User: The target is the transcriptional regulator MraZ.

Target sequence: MRFNGQNKCTLDANGRIKLPPYMMFAFGTTGNQGVVFYCLPEGCIAIFPVEQWEVYCRQMDSESDMVLADPAQRRQRRRIGAMSQSDVISNQGRVTLPTSMREFFGFEAGDEMMIVGARTWVEVWKVEDWEREMKAMGESEPGRA

Starting minibinder sequence: MLTNQEAKDIFDEEVENGGALSPDELLRLLARLEDSGAYGNFDAAKFSEEFLEEGYEWFRRERARSRNPARILFFDFMVRLLERFLAEKRQ

The two are predicted to dock like this:
């Protein structure tokens, strides 16, 4: 099952959010509840099932024949490695957002968060940031070329 | 002949978007995916009874709100699966 929709939640005092139960069953196909957090430049924390993260990484590796010679590709690999972190989902369906990522985006305990489905991963936003992203998406839509 | 992954991809697309397959075709795909373990491999033992009860109620609500036949069939399957898991946990 793919991830879709928008669900509000609150960031708790321990930096955790509760995922909608159906997202756990989509992650649960792994059997180990493994996830990878990744900072997206739009201002959100993406949460990938480990298996989907591995597919993404393998595709990127196979498409880059000149990575050591290309500074832009080295920067991208460095960013992916440095801006990702693995964890597991708790038995109560919670994930702890990494402290460094919460600090990077200014996510604080008590903030209202938006959980957004992105088909094969989910995204966690502050509600205010998501509202700005939705507005920016409408204003930045590509014209015909 | 479809592979199990192809059958899963088709059913997942129907759950998301709907409208391409008949109810009979959807039932056959779901039965195939159940037999292959694609939707039955969820490890309920790793979750608390409280979380499974929350999931059960969530799937019941979403099933009641669904108009898409693939969503209805999937959520009905998940409700029945969670009923079985909850019965096992309470023993």

Advisor: All structures and binding effects discussed here are computed predictions, not measurements.

User: The first trial makes V15->A and F47->Y in the binder. V15 has no consistent target contact, while loop residue F47 rests on target M24, Q33 and N91. What happens?

Advisor: The pair is predicted to diminish binding, so the starting design remains the baseline. The variant has no reliable pose, leaving the cause unclear.

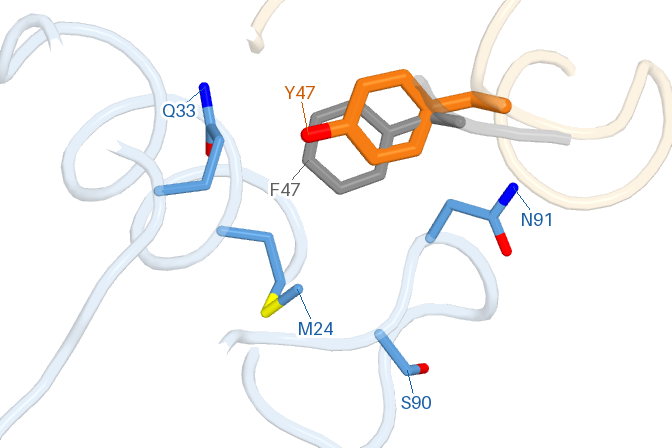
Binder F47->Y, with the old side chain gray, the new one orange, and target M24, Q33, S90 and N91 blue. The close-ups each come from a single predicted structure, whose polar contacts are dashed; the description keeps to bonds found in a majority of the models.

User: What about E16->Q and E54->N? E16 in helix 1 forms salt bridges with target R2 and R119; E54 in helix 3 pairs with target K18 and touches P21.

Advisor: The modelled interface deteriorates, and neither mutation is kept. No dependable pose emerges, but neutral amides plausibly lose the attraction to those positive target residues.

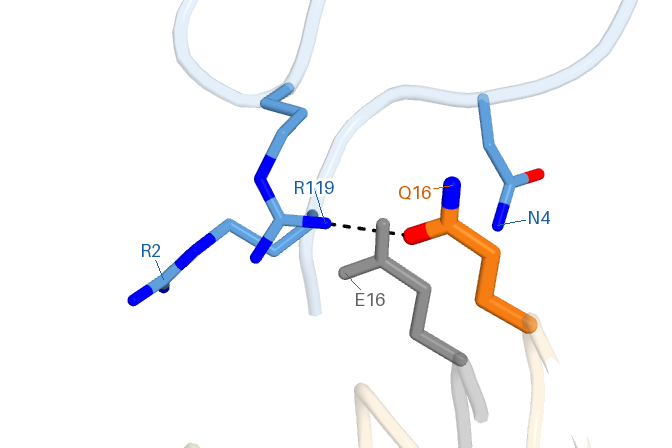
Binder E16->Q beside target R2, N4 and R119.

User: And F51->Q with E54->D? F51 in helix 3 nestles among target K18, P21, M24, Q92 and G93, near E54's bridge to K18.

Advisor: Predicted binding diminishes, and the baseline stands. The variant cannot be placed confidently. Glutamine may be too polar for this patch, or aspartate too short to reach the lysine.

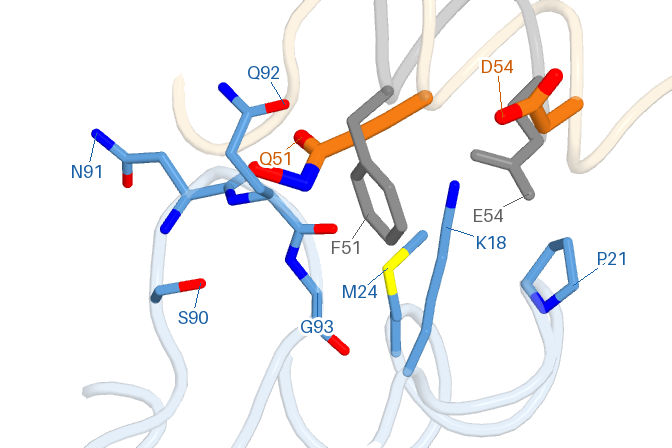
Binder F51->Q and E54->D among target K18, P21, M24, Q92 and G93.

User: Suppose F47->Y comes with E54->R, altering the ring against target M24, Q33 and N91 and the acid facing K18?

Advisor: This is predicted to diminish binding and is dropped. There is no trustworthy pose to inspect, though repulsion between arginine and target K18 is a reasonable suspect.

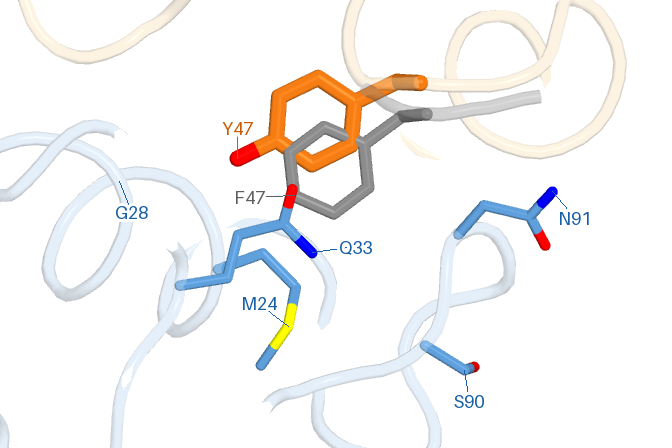
Binder F47->Y, overlaid on the earlier pose, near target M24, Q33 and N91.

User: How do E13->K and K46->R fare? E13 in helix 1 pairs with target R2; loop residue K46 hydrogen-bonds to the target's G31 backbone and leans on Q33.

Advisor: The modelled interface deteriorates, leaving the baseline unchanged. The pose is uncertain. Reversing the charge opposite target R2 could be responsible, but the mutations' effects cannot be separated.

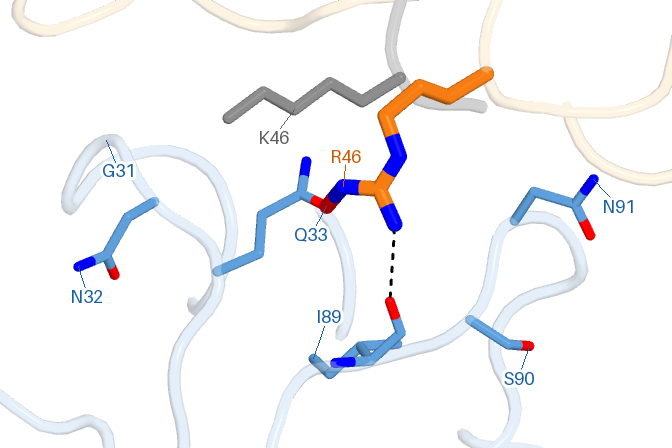
Binder K46->R near target G31, Q33 and N91.

User: What does F51->Y do alone, where phenylalanine meets target K18, P21, M24, Q92 and G93?

Advisor: It is predicted to boost binding and becomes the baseline. Tyrosine retains that packing and adds a hydrogen bond to the target's L19 backbone, which probably helps here. Elsewhere, binder D9 pairs with target R2 and binder Y39 bonds to the target's M1 backbone, while binder F42 leaves target G28.

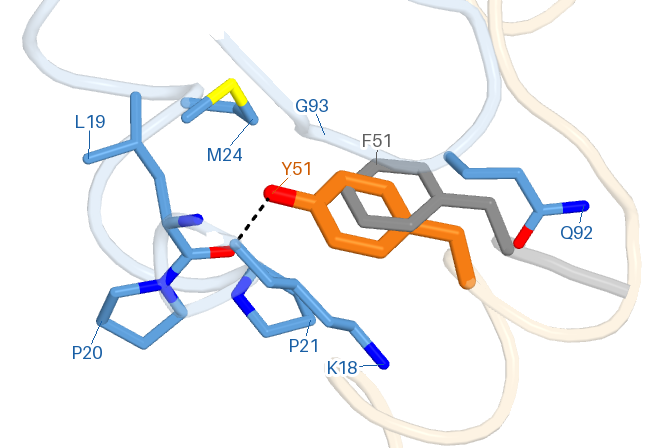
Binder F51->Y among target K18, L19, P21 and M24.

User: Next come Y51->M and W58->F, both in helix 3. Y51 has the contacts just described, and W58 lies against target Y22. What follows?

Advisor: Predicted binding diminishes, so Y51 and W58 stay. F58 still meets target Y22, but M51 touches only target P21 and M24, and binder D9 loses its salt bridge. Reduced coverage may outweigh new binder contacts at target G28 and T29, though neither mutation can be blamed alone.

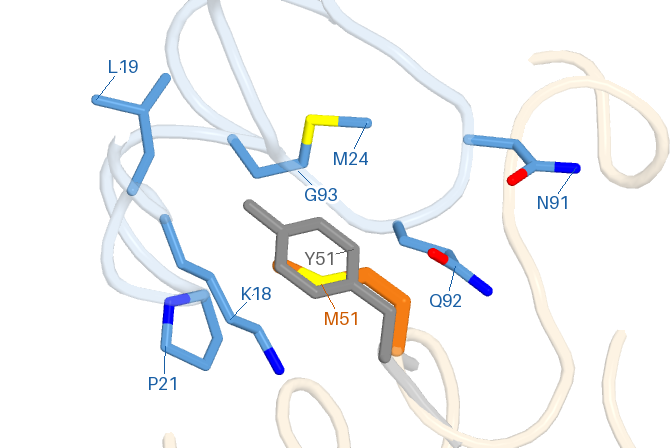
Binder Y51->M near target K18, L19, P21 and M24.

User: In helix 4, F74 rests on target M1 and F75 only grazes it. What about F74->L with F75->Y?

Advisor: The modelled interface improves, and both join the baseline. L74 still meets target M1, Y75 has no persistent partner, and binder Y39 loses its hydrogen bond. These contacts do not explain the gain.

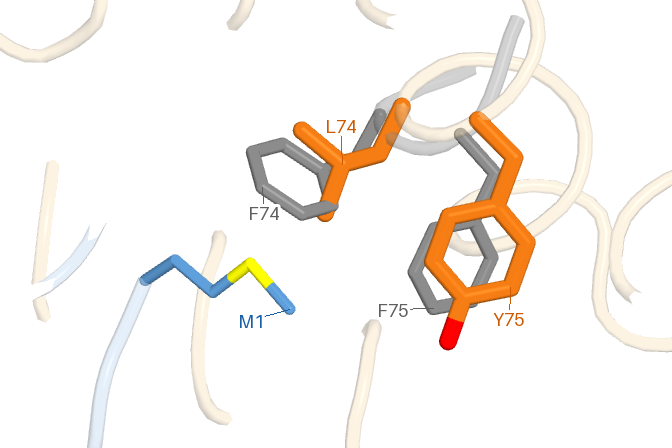
Binder F74->L and F75->Y beside target M1.

User: What happens with K46->N? In this baseline, the loop lysine lies against target Q33.

Advisor: The modelled interface deteriorates sharply, so K46 stays. Asparagine only brushes target N91 and Q92, the binder shifts, and its N41 loses contact with target T29. Lysine's long side chain may help seat this loop against target Q33.

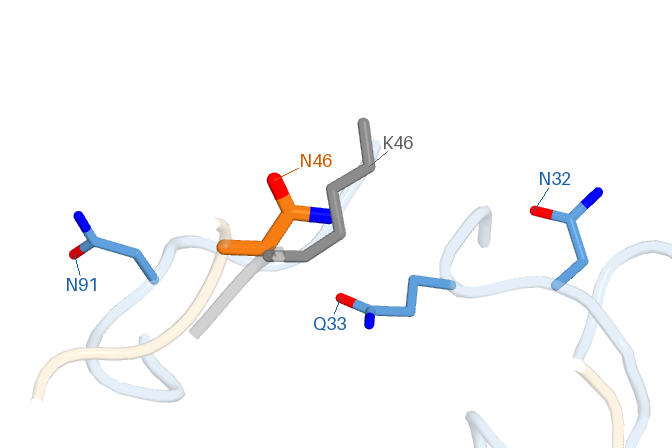
Binder K46->N near target N32, Q33 and N91.

User: And F47->Y with G55->S? F47 contacts target M24, Q33 and N91, while G55 in helix 3 scarcely reaches target P21.

Advisor: Together they are predicted to boost binding, and both are carried forward. Y47 settles on target M24 and F25, and S55 on target P21 and F25. Binder F42 and W58 gain contacts, while D12, N41 and Y51 lose some. Fuller packing around target F25 may explain the gain, but neither mutation is isolated.

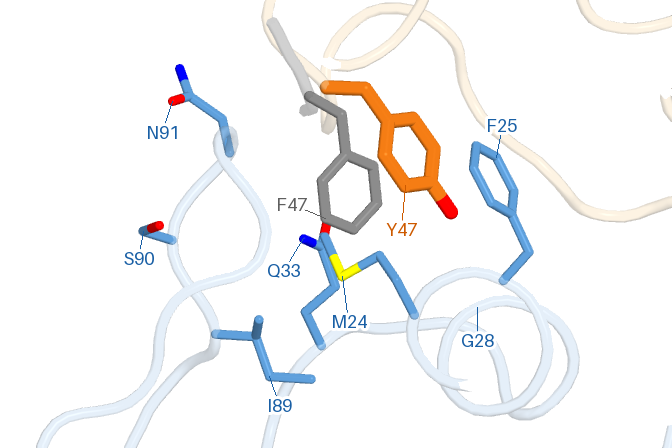
Binder F47->Y among target M24, F25, Q33 and N91.

User: What about E13->Q and E54->R, whose glutamates form salt bridges with target R2 and K18, respectively?

Advisor: Predicted binding diminishes, and the baseline holds. Q13 hardly reaches target R2, while R54 puts a positive charge beside target K18, which also loses contact with binder Y51. Poorer charge matching is the likely cause.

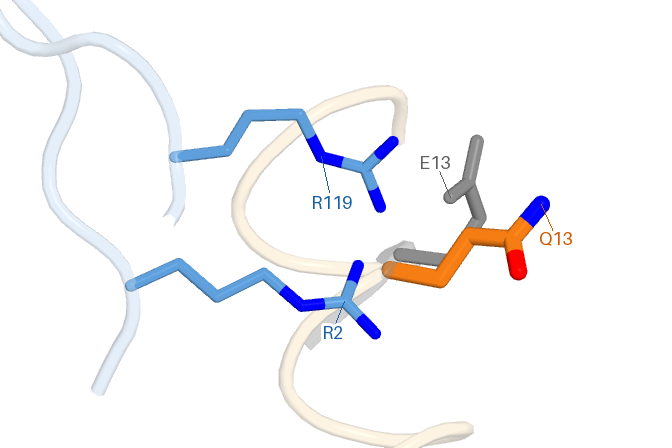
Binder E13->Q beside target R2 and R119.

User: How about K46->R with L52->V? K46 now hydrogen-bonds with target G31 and Q33 and rests against the latter; L52 in helix 3 skims target F25.

Advisor: The pair is predicted to diminish binding greatly and is discarded. R46 bonds to the target backbone at G31 and I89 but leaves Q33, and V52 has no stable contact. Binder D9 and D12 also lose their salt bridges to target R2, suggesting that the disturbance spreads beyond the loop.

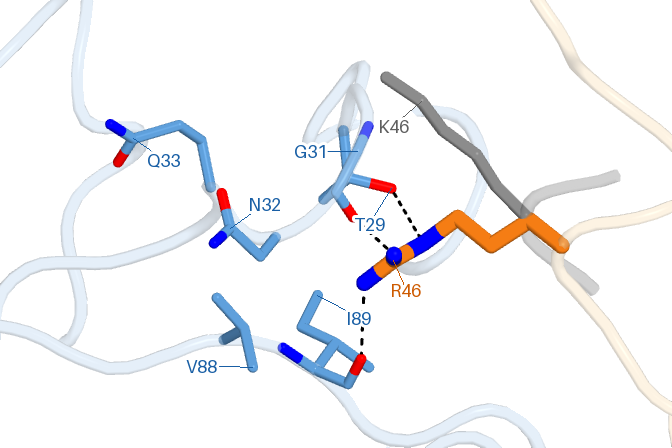
Binder K46->R near target G31, Q33 and I89.

User: What follows from E16->L and Y75->N? E16 bridges to target R2 and R119, and Y75 by now rests on target Y22.

Advisor: The modelled interface deteriorates severely, and neither is retained. No credible pose emerges. Removing both a charge partner and an aromatic contact could plausibly loosen separate parts of the interface.

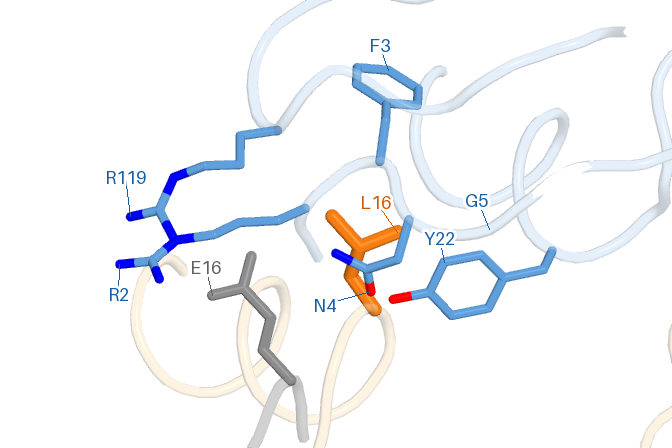
Binder E16->L, overlaid on the earlier pose, near target R2, N4 and R119.

User: And E16->Y with K46->G, replacing the partner of target R2 and R119 and the lysine at target G31 and Q33?

Advisor: Predicted binding diminishes steeply, so the baseline stays. The binder shifts: Y16 finds no lasting partner, G46 only skims target T30, G31 and N91, and binder D9 and D12 let go of target R2. Lost charge pairing and a floppier loop may both contribute.

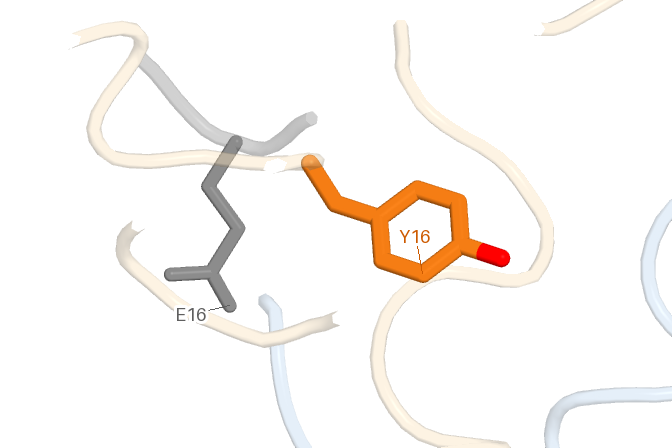
Binder E16->Y, with the old binder overlaid on the new pose and no target residue near enough to draw.

User: What do K46->T and Y51->W do? K46 engages target G31 and Q33; Y51 contacts target K18, M24, Q92 and G93 and bonds to the L19 backbone.

Advisor: The modelled interface deteriorates, and both are set aside. T46 still touches target Q33, and W51 keeps tyrosine's packing while adding target P21, but both positions lose their hydrogen bonds. Binder D9 and D12 lose their salt bridges too. The extra bulk may not offset these combined polar losses.

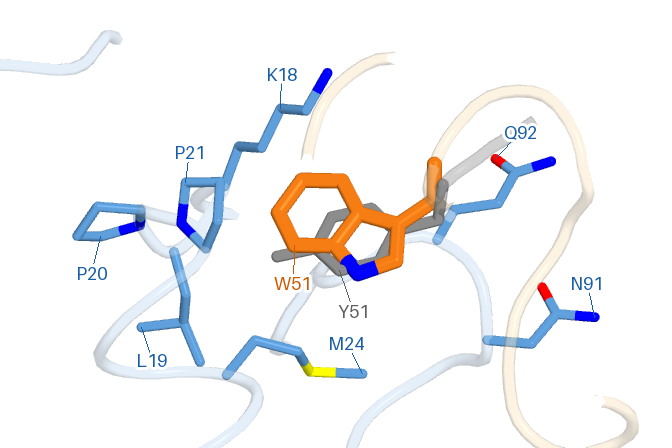
Binder Y51->W among target K18, L19, P21, M24 and Q92.

User: How do R28->E and Y51->M fare? R28 in helix 2 has no regular target contact, and Y51 still has that packing and its bond to target L19.

Advisor: This pair is predicted to boost binding and becomes the baseline. E28 stays off the interface, and M51 fits against target M24, Q92 and G93 without the L19 bond. Hydrogen bonds appear from binder D12, N41 and Y47 to target M1, G31 and Q33, respectively. Flexible methionine may let its neighbors settle in this setting. Its earlier trial has a different baseline and companion mutation, so neither change earns sole credit.

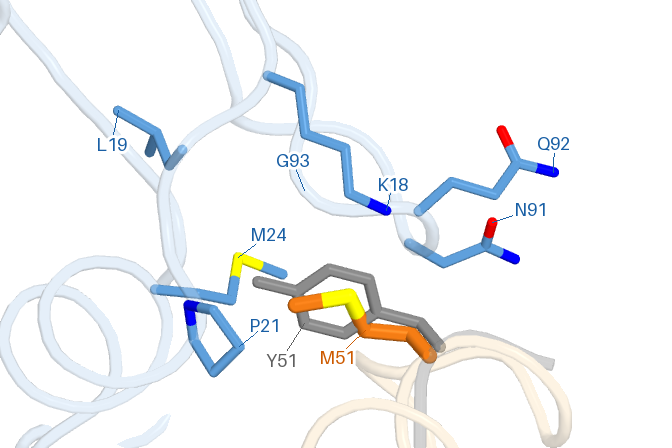
Binder Y51->M among target L19, M24, Q92 and G93.

User: What about the loop mutations D43->S and K46->E? D43 just brushes target G31, and K46 rests on target Q33.

Advisor: The modelled interface deteriorates, and the baseline is kept. E46 hydrogen-bonds to target Q33, S43 has no sustained contact, and binder N41 loses its backbone bond to target G31. The loop may sit less snugly as a result.

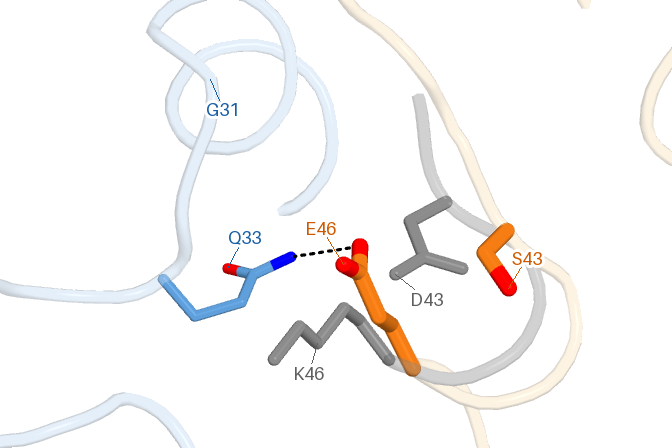
Binder K46->E and D43->S beside target G31 and Q33.

User: Which design is best overall, and what does this target want from a binder?

Advisor: The best carries R28->E, F47->Y, F51->M, G55->S, F74->L and F75->Y. Its interface is confidently modelled, and its predicted binding is far better than the starting design's.

Final sequence: MLTNQEAKDIFDEEVENGGALSPDELLELLARLEDSGAYGNFDAAKYSEEMLEESYEWFRRERARSRNPARILLYDFMVRLLERFLAEKRQ

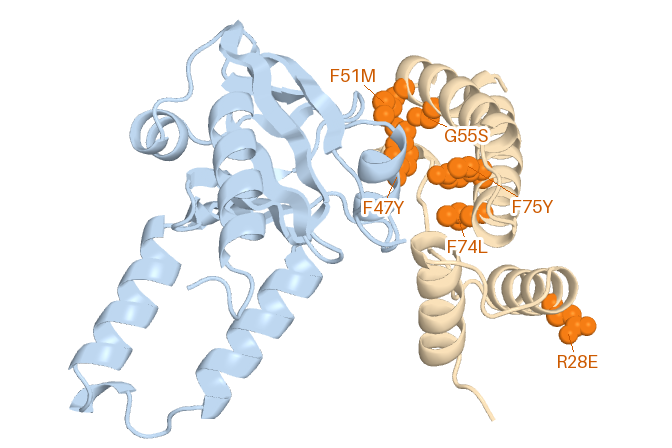
The whole final complex, with the target pale blue, the binder pale orange and side chains that differ from the start as orange spheres.

The predictions favor acidic side chains opposite the target's positive ones: binder E13 and E16 facing target R2 and R119, and binder E54 facing target K18. They also favor largely aromatic and hydrophobic cover over target P21, Y22, M24 and F25, supplied by binder F42, Y47, M51, W58, F59, Y75, M78 and L82, with small S55 alongside. Binder position 51 suits tyrosine or, depending on its surroundings, methionine.

Around this core, binder D12, Y39 and L74 meet target M1. The binder loop forms backbone hydrogen bonds from N41 to target T29 and G31 and from S48 to target N91, while its K46 lies on target Q33.

The predictions argue against neutralizing or reversing the interface glutamates, and against glutamine or tryptophan at binder position 51, although that evidence comes from paired mutations. They also favor keeping lysine at binder position 46: every variant replacing it has diminished predicted binding, even when arginine preserves the charge.